The target is a bacterial Maf-like protein: MKITVGGSMTFAREQIEIKKELEKAGHKVLITDDIESFAKDEAIKQSFEEELKLCLECDVIRSFFNKIAESDAYLVCNYEKNDIKGYLGASVLMEIGLAYYLKKKIYLFSEVDKEQKYALEIAVIAPVVIDGNLNKII

The starting design is a minibinder of 91 residues: GVELAESDPEKGRYRLRVPEEGDALVIIAQVRESKKPENADRYFVIVRVNDKRTNKSAAKVFFVPKSGSEDEIVAALQAKAAEVIAEARAQ

The predicted pose of the binder on its target:
Amino acid sequence: MKITVGGSMTFAREQIEIKKELEKAGHKVLITDDIESFAKDEAIKQSFEEELKLCLECDVIRSFFNKIAESDAYLVCNYEKNDIKGYLGASVLMEIGLAYYLKKKIYLFSEVDKEQKYALEIAVIAPVVIDGNLNKII
Amino acid sequence: GVELAESDPEKGRYRLRVPEEGDALVIIAQVRESKKPENADRYFVIVRVNDKRTNKSAAKVFFVPKSGSEDEIVAALQAKAAEVIAEARAQ
């Protein structure tokens, strides 16, 4: 399968390792551009203005949407963040919505916290929760 | 001054340093292709600075010509990093 791997850049190292494991299993894997910078703890917060310039100049949102569109599946590497189990950020929520509309297989690494405002929408979409078992990605 | 510490030109990743600051000042640069046709002759560059002592950060974006040498790109990174360091410290 061709699989796009996403999630918060907080978990860039985990995403790199998952990419390697999926490739060993024979999958083709697409991942965030420049993920190695985030994995080395070199990610530095910048102002909204500078982040906006980057997203516009490099077409960051559409670039990742195109990876999902050319893939068979979208795997979200979601973990606990900010005391929220299975945390999903705004970018990931948009990406899940796109994957659902395009009828892609959607996998979550971890169960989503049922107290989150988006919990109903995720339950309706019904992604497969793998709980760390990459063999569930078929 | 600002010196080049590590580079991966194929991936457009650079780490810079100020020797007298040691590891307390993190300086990272990324050199990327622009997706805008009007900027096809340039790289889009971002330089990011974090001062670990104060946890203050700044970043600036700019363009460099693709026609320039690797040395010219590094020189531009060094000059911009000095600017961004000053900005981070002014916060």
């Amino acid at each position: 399968m061709k699989i796009t791997v996403g999630g918060s850049m907080t978990f860039a190292r985990e995403q790199i390792e998952i990419k390697k494991e999926l490739e060993k299993a024979g999958h083709k894997v697409l991942i965030t551009d420049d993920i190695e910078s985030f994995a080395k703890d070199e990610a530095i917060k910048q102002s909204f203005e500078e982040e906006l310039k980057l997203c516009l100049e490099c077409d960051v949102i559409r670039s990742f949407f195109n990876k999902i569109a050319e893939s068979d599946a979208y795997l979200v590497c979601n973990y606990e963040k900010n005391d929220i189990k299975g945390y999903l950020g705004a970018s990931v929520l948009m990406e899940i919505g796109l994957a659902y509309y395009l009828k892609k297989k959607i996998y979550l690494f971890s169960e989503v916290d049922k107290e989150q405002k988006y919990a109903l929408e995720i339950a309706v979409i019904a992604p497969v929760v793998i709980d760390g078992n990459l063999n569930k990605i078929i | 001054g600002v010196e080049l510490a590590e580079s991966d030109p194929e991936k457009g990743r650079y780490r810079l340093r100020v020797p007298e600051e040691g590891d307390a000042l993190v300086i990272i640069a990324q050199v990327r292709e622009s997706k805008k046709p009007e900027n096809a002759d340039r790289y889009f560059v971002i330089v990011r600075v974090n001062d670990k002592r104060t946890n203050k950060s700044a970043a600036k974006v700019f363009f460099v010509p693709k026609s320039g040498s690797e040395d010219e790109i590094v020189a531009a990174l060094q000059a911009k990093a000095a600017e961004v360091i000053a900005e981070a410290r002014a916060q």

The site is a largely acidic stretch of helices and loops. The target presents Asp34, Glu36, Glu42, Glu50 and Glu57, along with hydrophobic footholds at Ile44, Leu54 and Cys58. The binder lays its strands across this surface, while a loop carrying its Ser34, Lys35, Lys36 and Asn39 gathers around target Glu57.

Every structure here, and every gain, loss or tie, is computed rather than measured. Mutations are always in the binder, and target residues are labelled as such.

## Round 1: Asn50Gln

We begin on strand 4, lengthening Asn50, which rests against target Ile44. Compared with the running best, for now the starting design, predicted binding is equivalent. Glutamine keeps the amide and the same contact, which probably explains the tie. We keep asparagine.

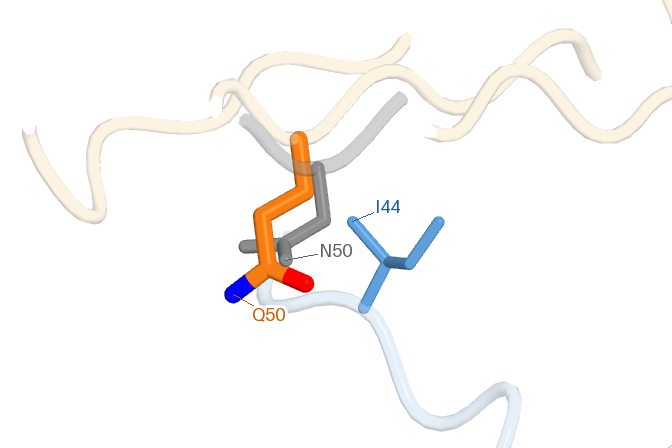
Asn50Gln beside target Ile44, with the old side chain gray, the new one orange and the target's residues blue. Dashes in these pictures mark polar contacts in a single prediction; the discussion ignores those that don't recur across predictions.

## Round 2: Lys35Arg

Lys35 makes a backbone-to-backbone hydrogen bond with target Glu57 and lies against target Cys58 and Asp59. The arginine mutant is classed as reducing predicted affinity. Both the charge and the contacts survive, so neither explains the loss.

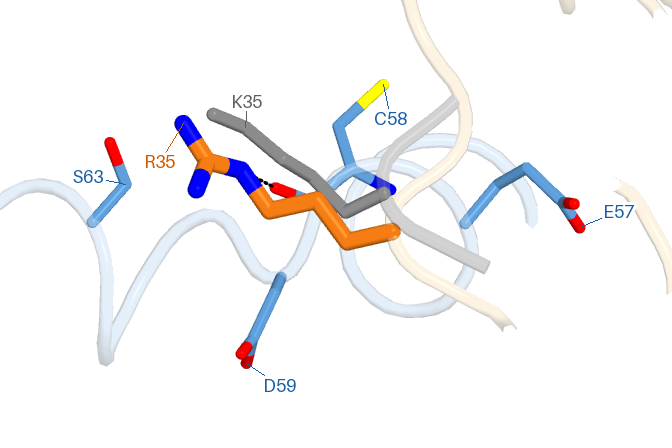
Lys35Arg with target Glu57, Cys58, Asp59 and Ser63.

## Round 3: Arg15His + Lys36His

Arg15, on strand 2, forms a salt bridge with target Glu42, as Lys36 does with target Glu57. The computed consequence of making both histidine is greatly weakened binding. The binder can no longer be placed reliably. Histidine is shorter and mostly uncharged, so lost salt bridges are a plausible cause, though we cannot divide the blame.

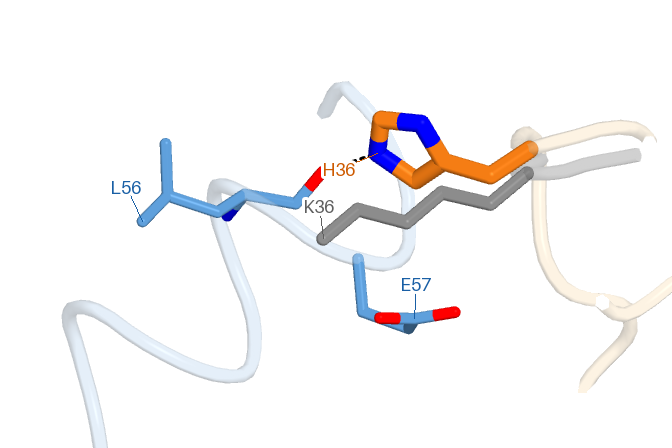
Lys36His near target Leu56 and Glu57.

## Round 4: Lys36Met

Now only Lys36 changes, a residue that both leans on target Glu57 and pairs with its charge. The prediction for methionine is strongly unfavorable, and no dependable arrangement emerges. Methionine has similar reach but is neutral, which suggests that the positive charge matters here.

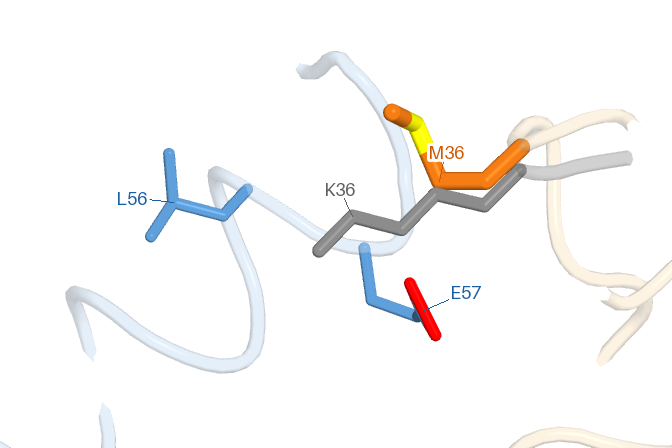
Lys36Met near target Leu56 and Glu57.

## Round 5: Val26Phe + Lys35Leu

Val26, on strand 3, only grazes target Ile44, while Lys35 runs along target Glu57, Cys58 and Asp59. With these mutations, the binder is expected to grip far worse. Its placement becomes uncertain. Crowding by the ring or loss of charge in the loop could be responsible.

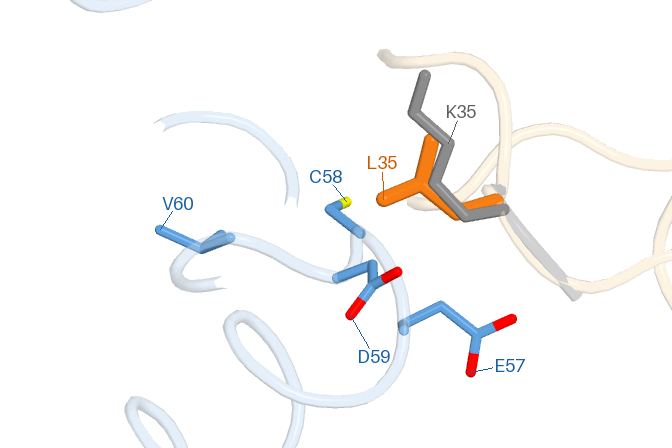
Lys35Leu, laid onto the earlier design's pose, with target Glu57, Cys58, Asp59 and Val60.

## Round 6: Ser57Asp

On strand 5, Ser57 sits just within reach of target Ile44 and Lys45. Set against the running best, the aspartate variant is predicted to bind about equally well. It settles more closely against both residues, but forms no salt bridge with the lysine, perhaps why little is gained. Serine stays.

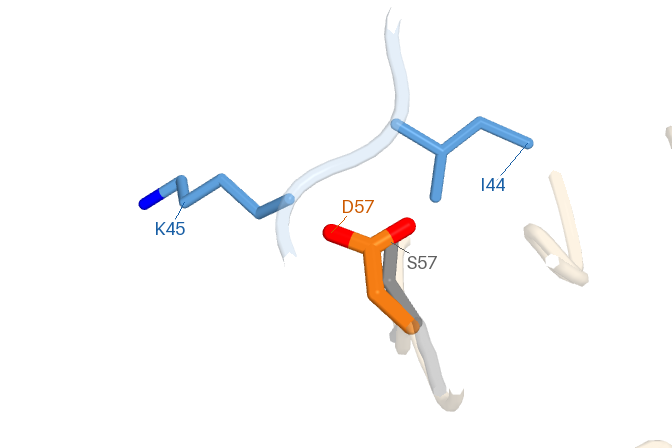
Ser57Asp beside target Ile44 and Lys45.

## Round 7: Lys60Tyr

Lys60, on the same strand, brushes target Glu50. The tyrosine mutant is classed as sharply lowering predicted affinity, and it yields no trustworthy complex. So light a contact hardly explains this, although lysine may help by attracting the acidic surface from a distance.

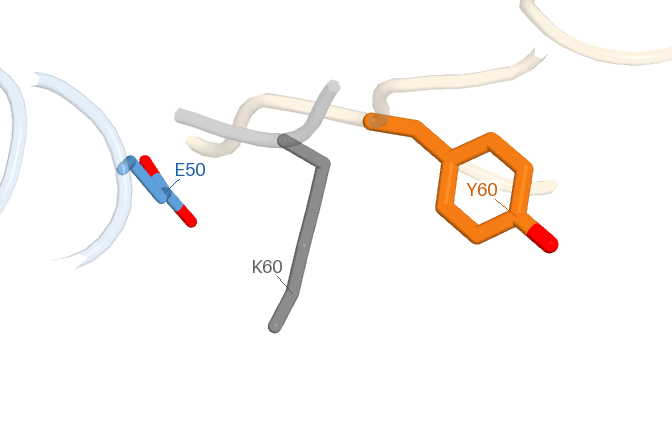
Lys60Tyr near target Glu50.

## Round 8: Ile28Tyr

Ile28, on strand 3, presses against target Glu42. In the prediction, the result of a tyrosine here is weakened binding. The ring meets the same glutamate and finds no new partner, so its bulk may simply fit less well.

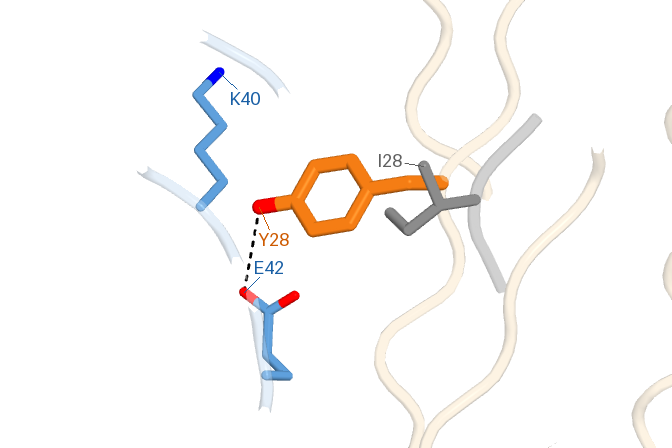
Ile28Tyr with target Lys40 and Glu42.

## Round 9: Lys36Glu + Ser57Arg

We reverse the charge of Lys36, the salt-bridge partner of target Glu57, and enlarge Ser57, at the edge of target Ile44 and Lys45. The computed call is strongly unfavorable, with no clear docking position. Repulsion between the new glutamate and target Glu57 would fit round 4, though the arginine may contribute.

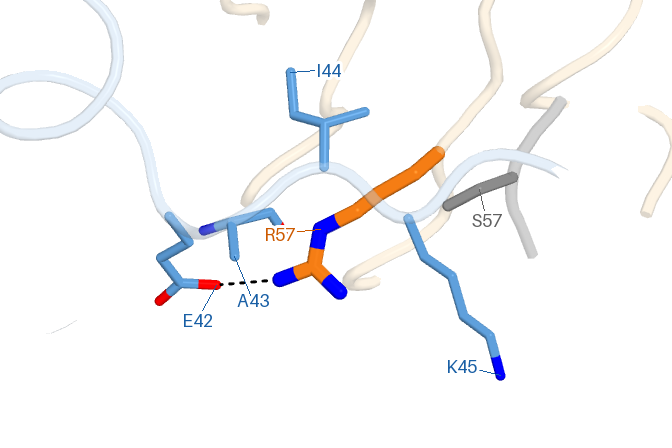
Ser57Arg with target Glu42, Ala43, Ile44 and Lys45.

## Round 10: Lys35Phe

We return to Lys35, alongside target Glu57, Cys58 and Asp59. With phenylalanine, the binder is predicted to hold the target far less well, and where it sits is unresolved. Since arginine also lost ground, this position seems to prefer lysine's slim, flexible shape as well as its charge.

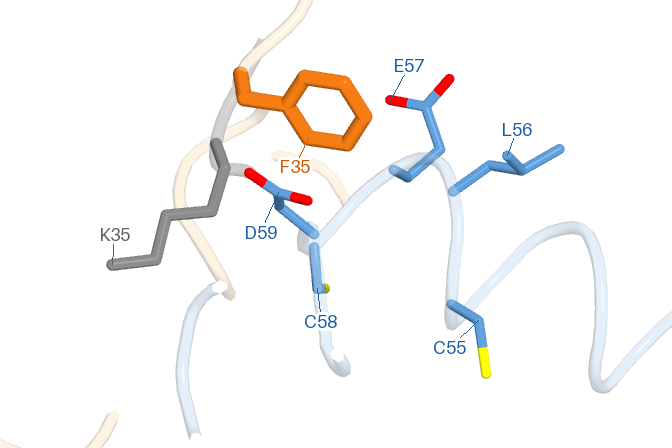
Lys35Phe along the target stretch from Cys55 to Asp59.

## Round 11: Phe44Val

Phe44, on strand 4, lies against target Leu54, Glu57 and Cys58. We compare the valine variant with the running best, still the starting design, and its predicted binding is better, so we carry it forward.

Valine itself touches only target Glu57. Nearby, binder Ile46 now meets target Leu54, which binder Arg32 leaves, and binder Gln30 closes against target Asp34. Removing the ring may let its neighbors settle onto the surface.

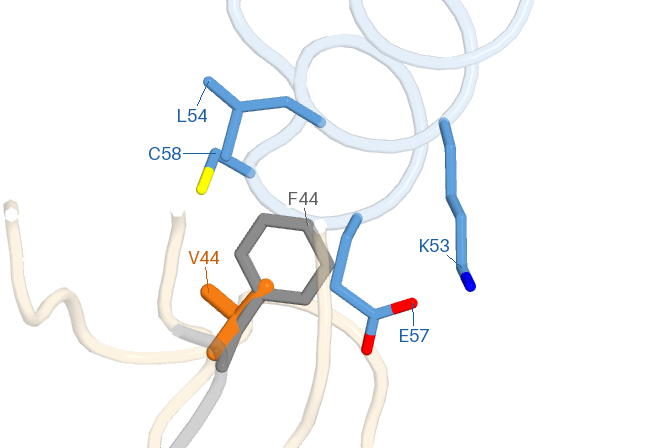
Phe44Val with target Lys53, Leu54, Glu57 and Cys58.

## Round 12: Lys35Ile + Val61Asn

Lys35 still borders target Glu57 to Asp59. Val61, on strand 5, touches target Lys53 and Leu54 and hydrogen-bonds through its backbone to target Glu50. The double mutant is predicted to be affinity-reducing.

Ile35 keeps the loop's contacts. Asn61 adds hydrogen bonds to target Glu50 but leaves target Leu54, and binder Glu6 pairs with target Lys40. These polar gains may not repay the lost charge and hydrophobic contact.

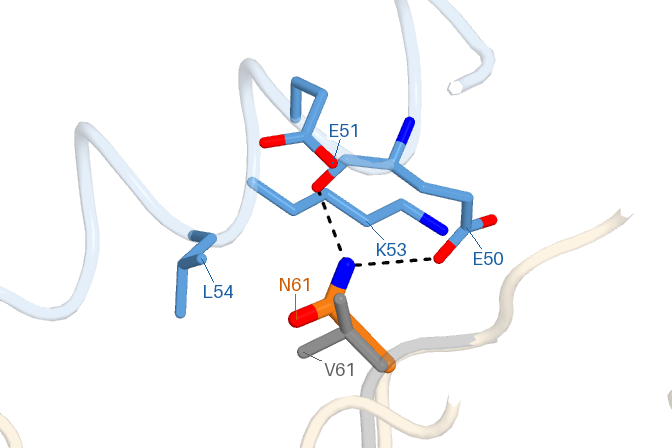
Val61Asn with target Glu50, Glu51, Lys53 and Leu54.

## Round 13: Lys11His

In the running best, the loop residue Lys11 forms a salt bridge with target Glu36. The modelled consequence of histidine is strengthened binding, and it joins Val44 in the design.

His11 rests on target Glu36 without the bridge. Binder Arg13 shifts its packing from target Asp34 and Glu36 to target Lys40, and bridges to target Asp41. Val44 reaches target Leu54, while Gln30 eases off target Asp34. The benefit may come from this wider rearrangement.

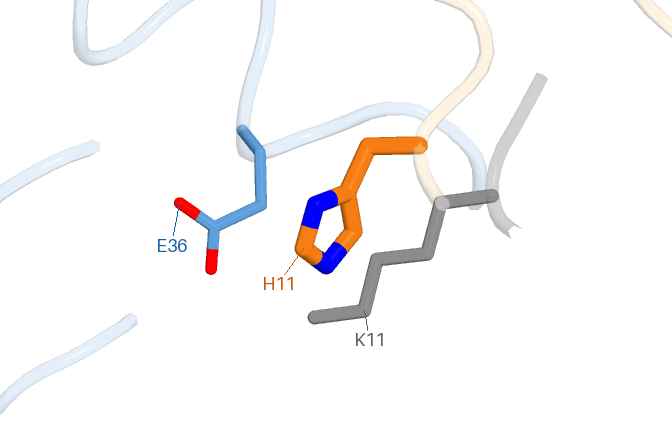
Lys11His beside target Glu36.

## Round 14: Asn50Gln

Asn50, still against target Ile44, becomes glutamine in the updated design. The predicted effect on binding is neutral. That contact persists, and binder Ser57 gains a hydrogen bond to the backbone of target Lys45, but binder Lys60 loses a salt bridge with target Glu50. These changes may cancel, and the running best stands.

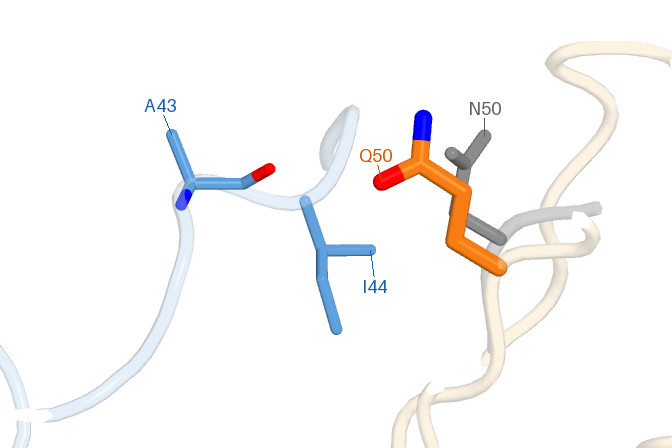
Asn50Gln with target Ala43 and Ile44.

## Round 15: Lys52Arg + Phe63Tyr

Lys52, in a loop, skims target Glu42, and Phe63, on strand 5, leans on target Glu57. With this pair, the binder is expected to grip much worse. Arg52 has no lasting partner, Tyr63 adds a hydrogen bond to target Glu57, and binder Arg13 loses target Lys40 and Asp41. That last change may be part of the cost.

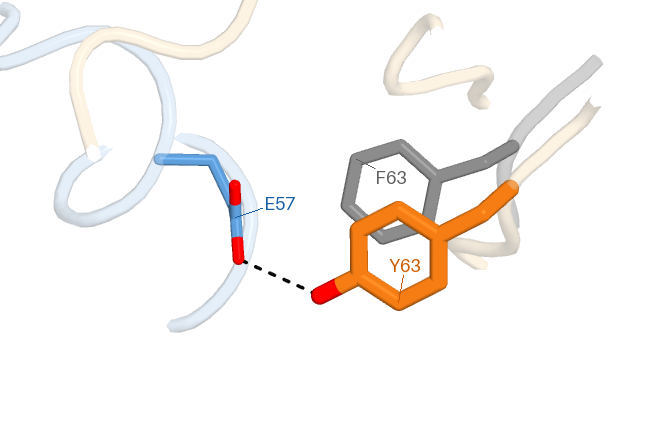
Phe63Tyr beside target Glu57.

## Round 16: Phe63Tyr

Here we isolate the hydroxyl added to Phe63, the ring against target Glu57. Judged against the running best, predicted binding is worse. Tyr63 again touches and hydrogen-bonds to that glutamate, and binder Gln30 bonds to target Ser37.

The loop already supplies the glutamate with polar partners, so another may not repay the cost of shedding water. The steeper fall in round 15 suggests that Lys52Arg added harm there.

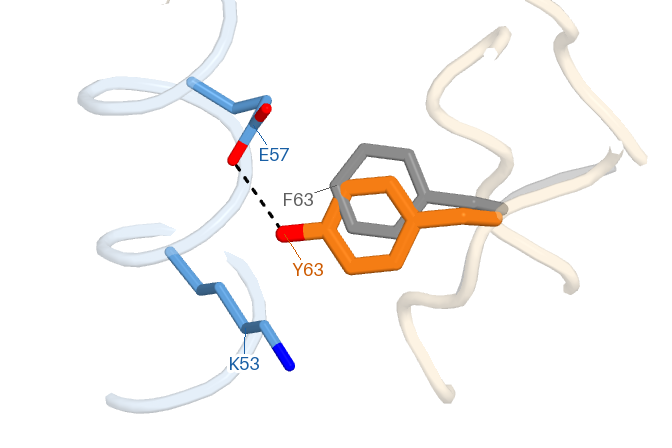
Phe63Tyr with target Lys53 and Glu57.

## Round 17: Ser34Lys + Ile46Arg

Ser34 hydrogen-bonds to target Glu57, and Ile46, on strand 4, covers target Leu54. This mutant is classed as lowering computed affinity.

The binder docks differently. Lys34 reaches the backbone of target Asp41 and touches target Glu42, while Arg46 bridges to target Asp34 and meets target Ile44. The new charges find partners, but apparently at the expense of a better arrangement.

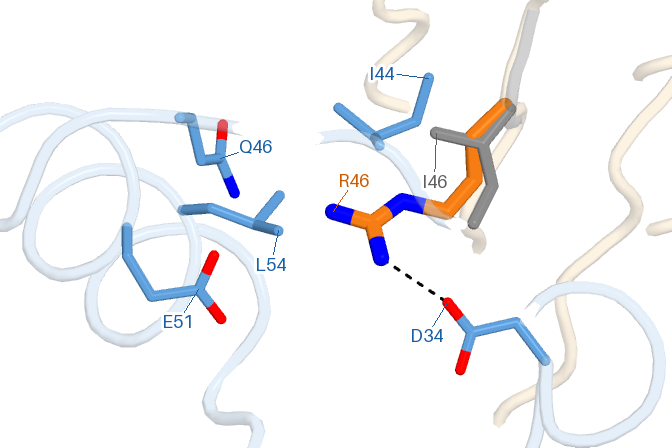
Ile46Arg, with the old binder laid onto the new pose, among target Asp34, Ile44, Gln46, Glu51 and Leu54.

## Round 18: Asn50Gln + Ala76Glu

Asn50 rests on target Ile44, while Ala76, in the binder's helix, has no persistent contact with the target. The computed call for the pair is favorable, and we keep both.

Gln50 holds target Ile44 and now hydrogen-bonds to the backbone of target Lys45, as does binder Ser57. Binder Arg32 gains a salt bridge with target Asp33, and Lys60 loses its bridge to target Glu50. Asn50Gln alone was neutral, so Glu76 appears to matter, by itself or in combination. It stays off the target, and the contacts do not explain how it helps.

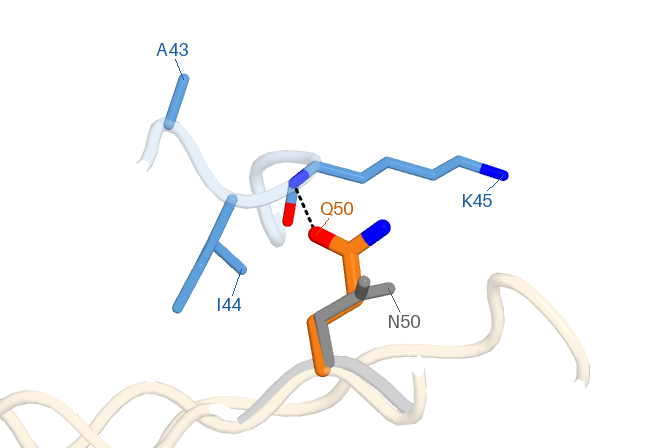
Asn50Gln with target Ala43, Ile44 and Lys45.

## What this target wants

The best design carries Lys11His + Phe44Val + Asn50Gln + Ala76Glu. It is predicted to bind far better than the start, with a confidently modelled interface.

Its sequence is: GVELAESDPEHGRYRLRVPEEGDALVIIAQVRESKKPENADRYVVIVRVQDKRTNKSAAKVFFVPKSGSEDEIVAELQAKAAEVIAEARAQ

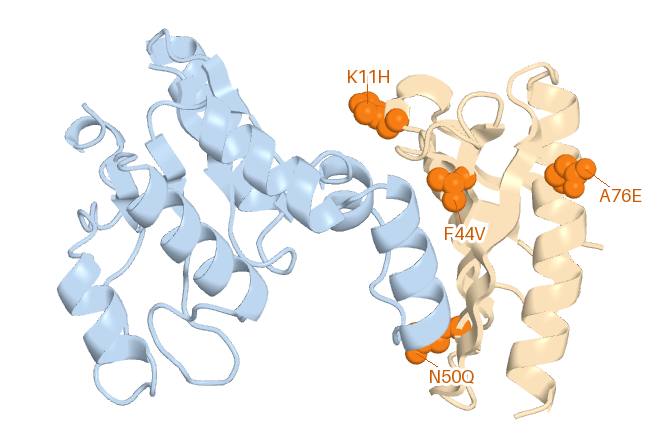
The final complex, with the target pale blue, the binder pale orange and the side chains that differ from the start as orange spheres.

The predictions favor an intact binder loop around target Glu57, with Ser34 and Asn39 supplying hydrogen bonds and lysines at 35 and 36. Beside it, they favor phenylalanine at 63 and modest hydrophobic side chains, Val44, Ile46 and Val61, over target Leu54. Val26 and Ile28 similarly cover target Ile44.

Around these patches, binder arginines 13, 15, 32 and 48 pair with the target's acids. Histidine is preferred to lysine at 11, and Gln50, when accompanied by Glu76, joins Ser57 in bonding to the target's backbone.

The predictions argue against replacing either lysine at 35 or 36, and against the aromatic rings seen at 28, 44 and 60. They also caution against adding a hydrogen bond or salt bridge for its own sake, since several variants gain one and are still expected to bind worse.